Client: The target is a nuclease from Merismopedia glauca CCAP 1448/3: MNRKNAFYPFLFPVNFLANWASTLFSTVAVVTLIAPQATGQTQLLELSCPEQQKLLTQAAIGLEYPSESDYPLSYFRFSQIGSFPTASTFAYLVRSREPAIQINAEEFFQKATRIYPGMSQQQILTAKRFKVLEAALKANYTQLTIYRIGTVEVYIYIAGINSCGLTGLQTVEIET

The starting nanobody is: EVQLVESGGGLVQAGGSLRLSCVASGIDDPLDFMAWYRQPPGNERDWVATIFFDIKLYADSVKGRFTVSRDNAKNTLYLQMNSLEPEDTATYYCWDPLNGIWGQGTLVTVSS

Here is the predicted structure of the unmutated complex.
């Protein structure tokens, strides 16, 4: 519950820890994982890495992920990572000992963007903001995946691979 | 139904200017996320410019010469193209990433 500070230091700089990339390759061969889903985009924005960060940061301004306690979304980058790690390898990259899983990005956004009768105006605006966020992500990545780490404080990484490395947006879901 | 219609293309001499328009119909929300692409003859479609809320982003080849803008009251996206070069010859398309919709394109020919 008092873990908000942990998010800011971990977004930079893990660039040189790519030296243990050989261990990543050995773990990839072991487990049948949820493959990252194609975003369905035919054309991408060809942004520099600072421009990608600016776009995704703008998409996240004033947006919080709704759960028992709402948290903002923050940009993250692992510039030396060129392919999607397994969930356990990703947990190691972010220096977590918590259980980790990988979930389908399409399912994640189907829930985040869904609008029901009876939602408040704030809930509808939040769902619309997540539609814009999803469009911004799909314009930067051909494939997306979601890493979930932890059990009560669940760290969520919405991740893609492009010329900037393993990048995306990180937030927190509070369960029960 | 969302539709995008580009206009304003034509023949212009090198060093000249054109303003392209993209009129969106069937959109209830503001034009917060829109892009321009171009396809030179016999080549792949290349990104040109993006407007995302208050942020305007440009491909390196057009920075300083092209300006993207919008008028939400008219549901119209613009591309002001100045100091045109023969390499700018292409069919120009607008793109709505939120709805996944392309326009039909407008041809720009820059003669030397």
């Amino acid at each position: 519950m008092n873990r908000k500070n942990a998010f800011y230091p971990f977004l930079f700089p893990v660039n040189f820890l790519a030296n243990w990339a050989s261990t990543l390759f050995s773990t990839v061969a072991v487990v049948t994982l949820i493959a990252p889903q194609a975003t369905g985009q035919t054309q991408l924005l060809e942004l520099s890495c600072p421009e990608q960060q600016k776009l995704l940061t703008q998409a996240a301004i004033g947006l919080e992920y709704p759960s028992e306690s709402d948290y903002p979304l923050s940009y993250f980058r692992f510039s030396q990572i060129g392919s999607f790690p397994t969930a356990s390898t990703f947990a190691y990259l972010v220096r977590s000992r918590e259980p980790a899983i990988q979930i389908n990005a399409e399912e994640f956004f189907q829930k985040a963007t869904r609008i029901y009768p009876g939602m408040s105006q704030q809930q509808i605006l939040t769902a619309k903001r997540f539609k814009v966020l999803e469009a911004a992500l799909k314009a930067n990545y051909t494939q997306l995946t979601i890493y979930r780490i932890g059990t009560v404080e669940v760290y969520i990484y919405i991740a893609g691979i492009n010329s900037c490395g393993l990048t995306g947006l990180q937030t927190v879901e509070i369960e029960t | 139904e969302v539709q995008l219609v580009e206009s304003g293309g034509g023949l212009v001499q090198a060093g000249g200017s054109l303003r392209l328009s993209c009129v969106a119909s069937g959109i209830d929300d503001p034009l917060d996320f829109m892009a321009w692409y171009r396809q030179p003859p016999g080549n792949e479609r290349d990104w040109v410019a993006t407007i995302f809320f208050d942020i305007k982003l440009y491909a390196d080849s057009v920075k300083g010469r092209f300006t993207v803008s919008r008028d939400n009251a008219k549901n119209t996206l613009y591309l002001q193209m100045n100091s045109l070069e023969p390499e700018d010859t292409a069919t120009y398309y607008c793109w709505d990433p939120l709805n996944g919709i392309w326009g039909q394109g407008t041809l720009v020919t820059v003669s030397s």

Consultant: All structures here are computed, and every effect on binding is inferred from how the modelled interfaces are rated, not from measurement.

Client: Numbering each chain sequentially, the first round is F53Y in the binder's CDR2. What happens?

Consultant: It is predicted to improve binding and becomes the working design. Tyrosine lies against target Q58 and V132 just as phenylalanine does, while binder W95 picks up a contact with target Q43. The new hydroxyl has no evident partner yet, so the local contacts don't explain the gain.

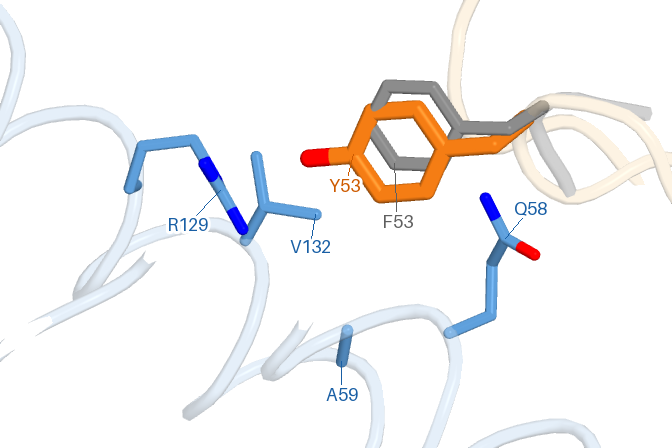
F53Y near target Q58, A59, R129 and V132, with the old binder laid onto the new pose, the old side chain gray, the new one orange and target residues blue. Only one of the repeated predictions is pictured each time, with dashes for its possible hydrogen bonds; only those that persist from model to model count as bonds in the text.

Client: What about F52L, next door in CDR2?

Consultant: The calculation favors it, and it is carried forward. Leucine keeps the contacts with target L55, Q58 and A59 but gives up V132 and A136. Meanwhile, binder F33 reaches target A139, and binder Y53 gains target A59 and a hydrogen bond to R129. The smaller side chain may let its neighbors settle closer to the target's helices.

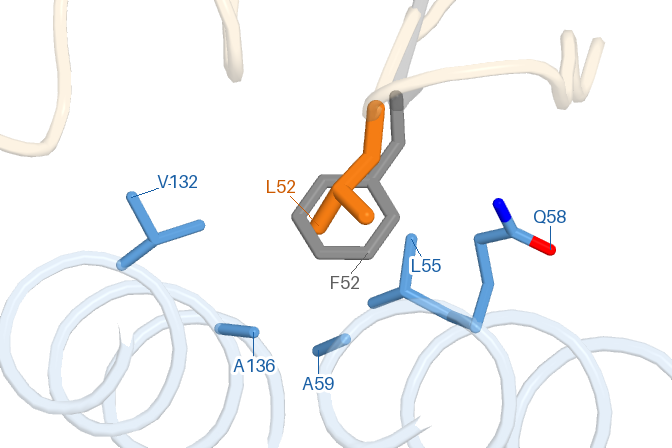
F52L beside target L55, Q58, A59, V132 and A136.

Client: How does F33Y in CDR1 fare?

Consultant: It is predicted to impair binding, so F33 stays. Phenylalanine covers a nonpolar patch made of target L45, A135, A136 and A139. Tyrosine shifts toward V132 and leaves L45 and A139, while binder W47 and L98 lose target E46 and A135, respectively. A leucine and alanine surface probably offers a hydroxyl little to replace the water it must shed.

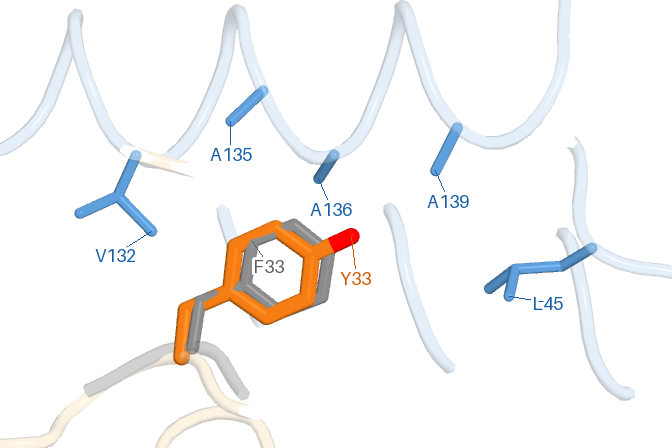
F33Y among target L45, V132, A135, A136 and A139.

Client: And Y53V, back in CDR2?

Consultant: That is predicted to be severely damaging, and the working design keeps Y53. Tyrosine spans target Q58, A59 and V132 and hydrogen bonds to R129, whereas valine reaches only Q58. Binder F33 also loses target A139. A short, branched side chain seems unable to bridge these helical stretches as a ring does.

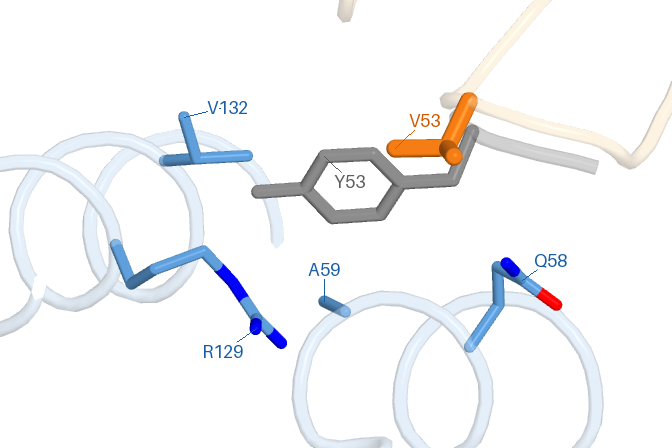
Y53V with target Q58, A59, R129 and V132.

Client: What does F33I do in CDR1?

Consultant: It is disfavored by the calculation and is dropped. Isoleucine touches target V132, A135 and A136 but misses L45 and A139. New CDR3 contacts, including binder P97 with target A135, don't compensate. Since tyrosine gives up the same partners, the patch appears to reward phenylalanine's particular fit, beyond simple hydrophobicity.

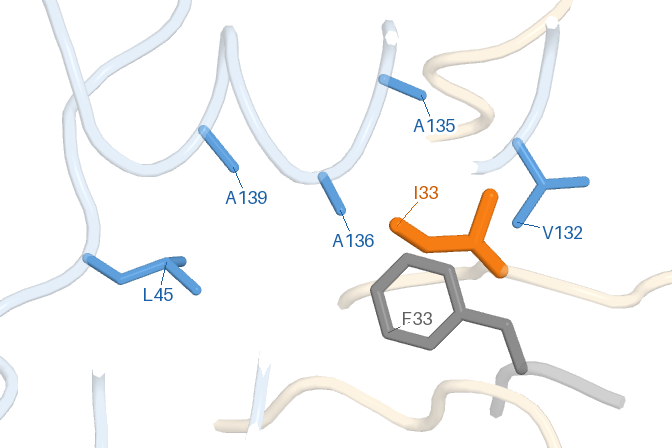
F33I among target L45, V132, A135, A136 and A139.

Client: And F33P at the same position?

Consultant: Binding is predicted to be greatly impaired, so F33 remains. The variant cannot be placed reliably on the target, leaving no new contacts to interpret. Proline removes the ring that covers the nonpolar patch and also constrains the backbone, and either could contribute.

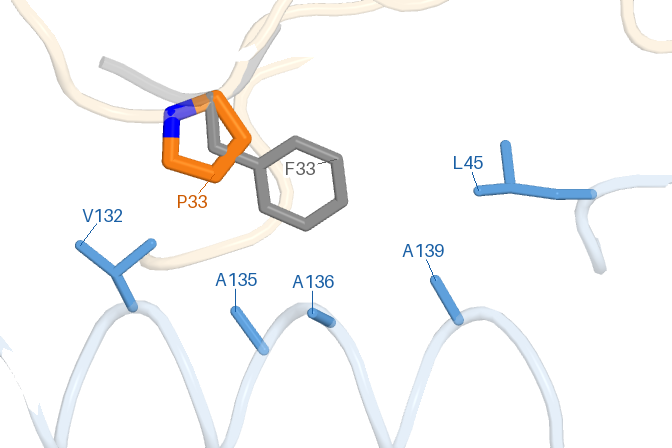
F33P laid onto the earlier design's pose, with target L45, V132, A135, A136 and A139.

Client: The next round combines CDR2 and CDR3 mutations, I55L/L98V. What is the result?

Consultant: The pair is predicted to be advantageous, and both enter the working design. The binder's new L55 meets target K54, L55 and Q58, as isoleucine does. Binder V98 retains target V132 and A135 and adds K131, and binder W95 gains target Q41. Both mutations change shape while staying nonpolar, which may refine the fit against the helices, including the hydrocarbon stems of the lysines. Neither is tried alone, so the credit cannot be assigned.

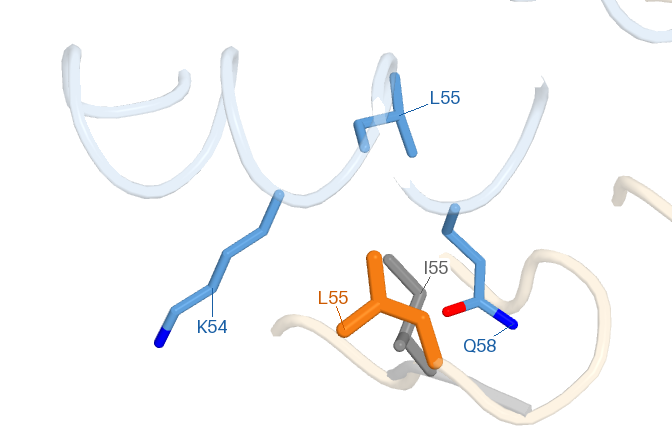
Binder I55L beside target K54, L55 and Q58.

Client: What if Y53F now restores the original CDR2 residue?

Consultant: It is predicted to be tolerated, with about no change, and Y53 is retained. Phenylalanine still rests on target Q58, R129 and V132, without the A59 contact or the hydrogen bond to R129. Binder F33 also loses target L45 and A139, so those contacts alone may not explain the earlier results at position 33. Set beside valine, this suggests that the ring matters most at 53. Tyrosine's initial advantage doesn't show in this background.

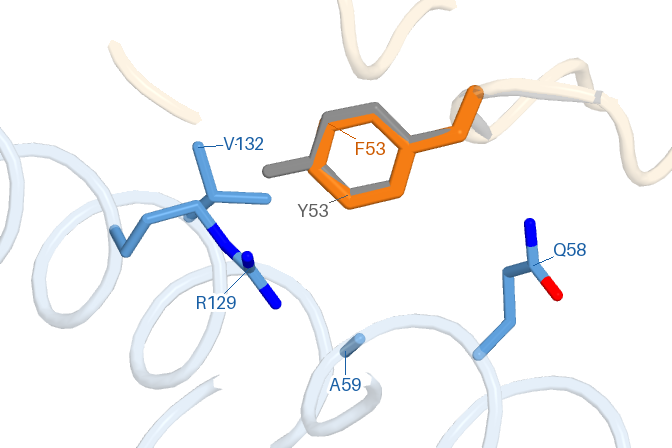
Y53F near target Q58, A59, R129 and V132, with the old binder laid onto the new pose.

Client: How about P30G in CDR1?

Consultant: Predicted binding is essentially unchanged, and P30 stays. Neither residue makes a consistent contact with the target, which may be why a rigid residue can give way to a flexible one. Elsewhere, binder R45 meets target Q43, binder D46 comes near the like-charged target E46, and binder Y53 loses target A59, with little net effect.

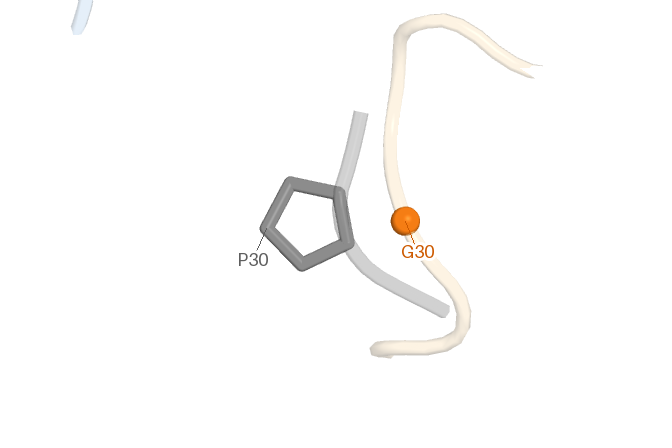
P30G, with no target residue close enough to be drawn.

Client: What comes of L55N in the binder's CDR2?

Consultant: The calculation disfavors it, so leucine is kept. Asparagine stays against target K54 and Q58 but loses target L55, and a new contact between binder W95 and target Q43 doesn't make up for it. The likely cost is replacing a leucine-to-leucine contact with a polar amide of similar size.

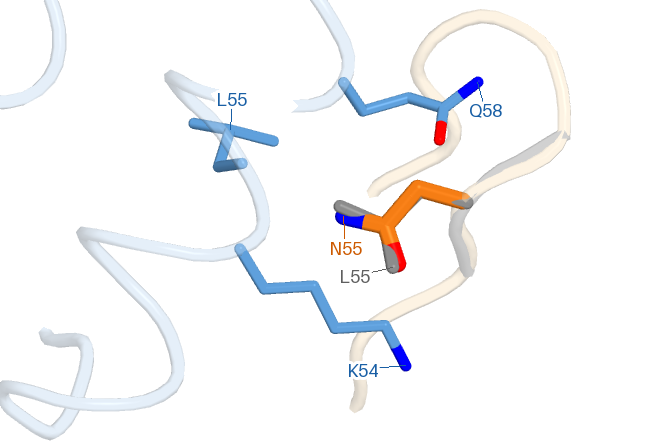
Binder L55N near target K54, L55 and Q58, with the old binder laid onto the new pose.

Client: And D29Y/D54Q, in CDR1 and CDR2?

Consultant: Together they are predicted to impair binding, and neither is adopted. Binder D29 lies against target K128 and forms a salt bridge with it, while tyrosine finds no lasting partner. Binder position 54 only grazes target Q58 with either residue, and binder Y53 loses target A59. The missing charge pair is the most plausible cause, though this round cannot separate the mutations.

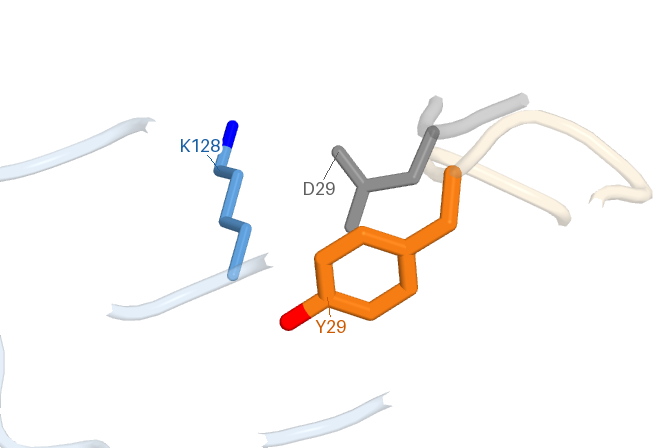
D29Y beside target K128.

Client: What happens with L52W in CDR2?

Consultant: It is strongly disfavored by the calculation, and L52 stays. Leucine fits against target L55, Q58 and A59, but tryptophan yields no trustworthy arrangement of the complex. Crowding is a reasonable inference, since the predictions prefer leucine to the larger phenylalanine, and tryptophan is larger still.

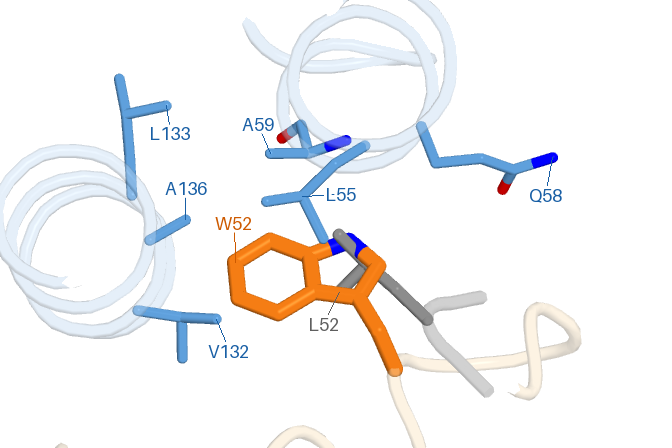
L52W with target L55, Q58, A59, V132, L133 and A136.

Client: How does D29E in CDR1 compare with the working design?

Consultant: It is predicted to be tolerated without a clear gain, so D29 remains. Glutamate preserves both the packing and the salt bridge with target K128, although binder W95 loses target Q41. The flexible lysine can apparently accommodate either length of acid, consistent with charge being the useful feature here.

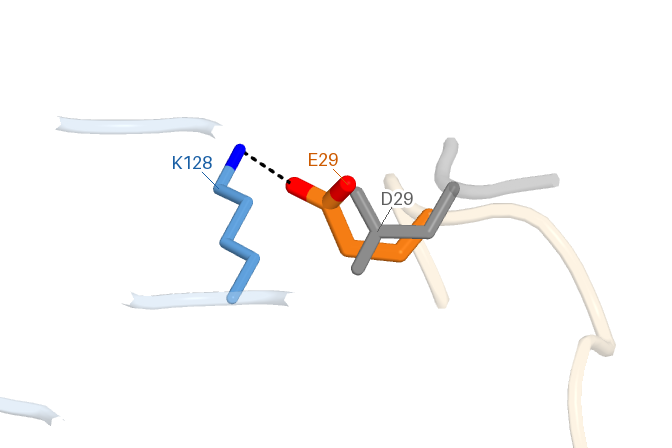
D29E beside target K128.

Client: What about F33K/Y58R, in CDR1 and CDR2?

Consultant: This pair is predicted to be highly damaging and is discarded. Beforehand, binder F33 covers target L45 and the alanine patch, while binder Y58 only brushes target E51. Afterward, no dependable binding geometry emerges. Putting a charge on that nonpolar patch is probably costly, but the arginine may contribute too.

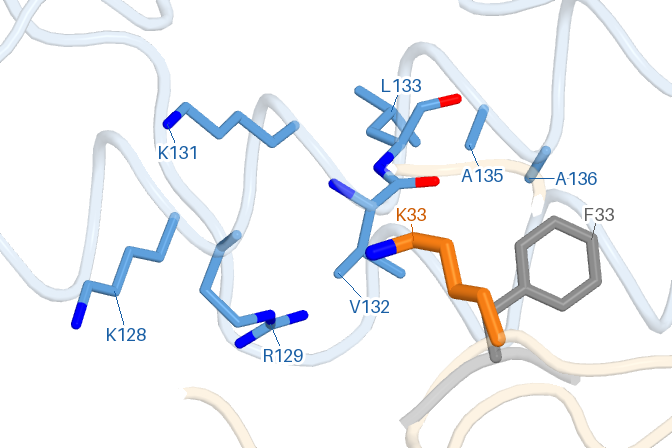
F33K laid onto the earlier design's pose, near target residues including K131, V132, A135 and A136.

Client: And Y58F alone, in CDR2?

Consultant: It comes out about neutral in the calculation, and the working design keeps Y58. Either ring makes only glancing contact with target E51, so the hydroxyl seems dispensable. Binder Y53 loses target A59 without apparent cost.

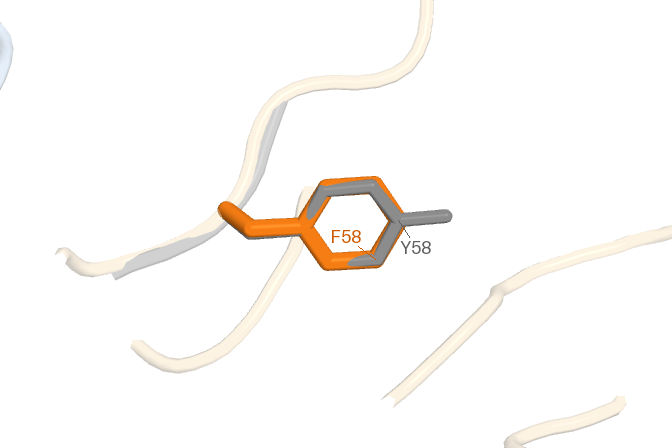
Y58F, with no target residue near enough to be shown.

Client: Which design is best overall?

Consultant: The one carrying F52L/F53Y/I55L/L98V. It is predicted to bind far better than the start, and its interface is modelled with confidence.

Its sequence is: EVQLVESGGGLVQAGGSLRLSCVASGIDDPLDFMAWYRQPPGNERDWVATILYDLKLYADSVKGRFTVSRDNAKNTLYLQMNSLEPEDTATYYCWDPVNGIWGQGTLVTVSS

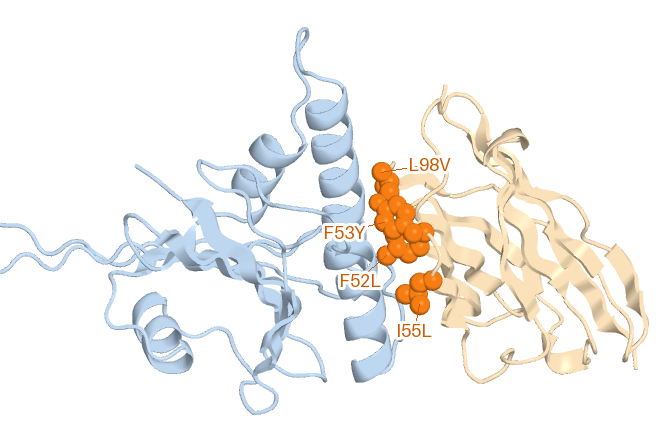
The whole final complex, with the target pale blue, the binder pale orange and the side chains of F52L/F53Y/I55L/L98V as orange spheres.

Client: So what does this target want from a binder?

Consultant: The predictions favor well-sized, mostly nonpolar side chains against its helices. Binder position 33 prefers phenylalanine over target L45, A135, A136 and A139. Position 52 prefers leucine against target L55, Q58 and A59, and position 53 wants a tyrosine or phenylalanine ring reaching from target Q58 to R129 and V132. Binder L55 and V98 are favored as a pair, and either acid serves at binder position 29, opposite target K128.

In the model, binder Y37, W47, T50 and W102 also hold the target loop from Q43 to L47, binder L57 lies against target L47, E51 and L55, and binder K63 forms a salt bridge with target E51. Their preferences are untested.

On the binder, the predictions argue against tyrosine, isoleucine, proline and probably lysine at 33, great bulk at 52, a short side chain like valine at 53, a polar amide at 55, and probably loss of the acid at 29. They allow some freedom at the margins, as with P30G and Y58F, but at the center they favor a close match of shape and polarity.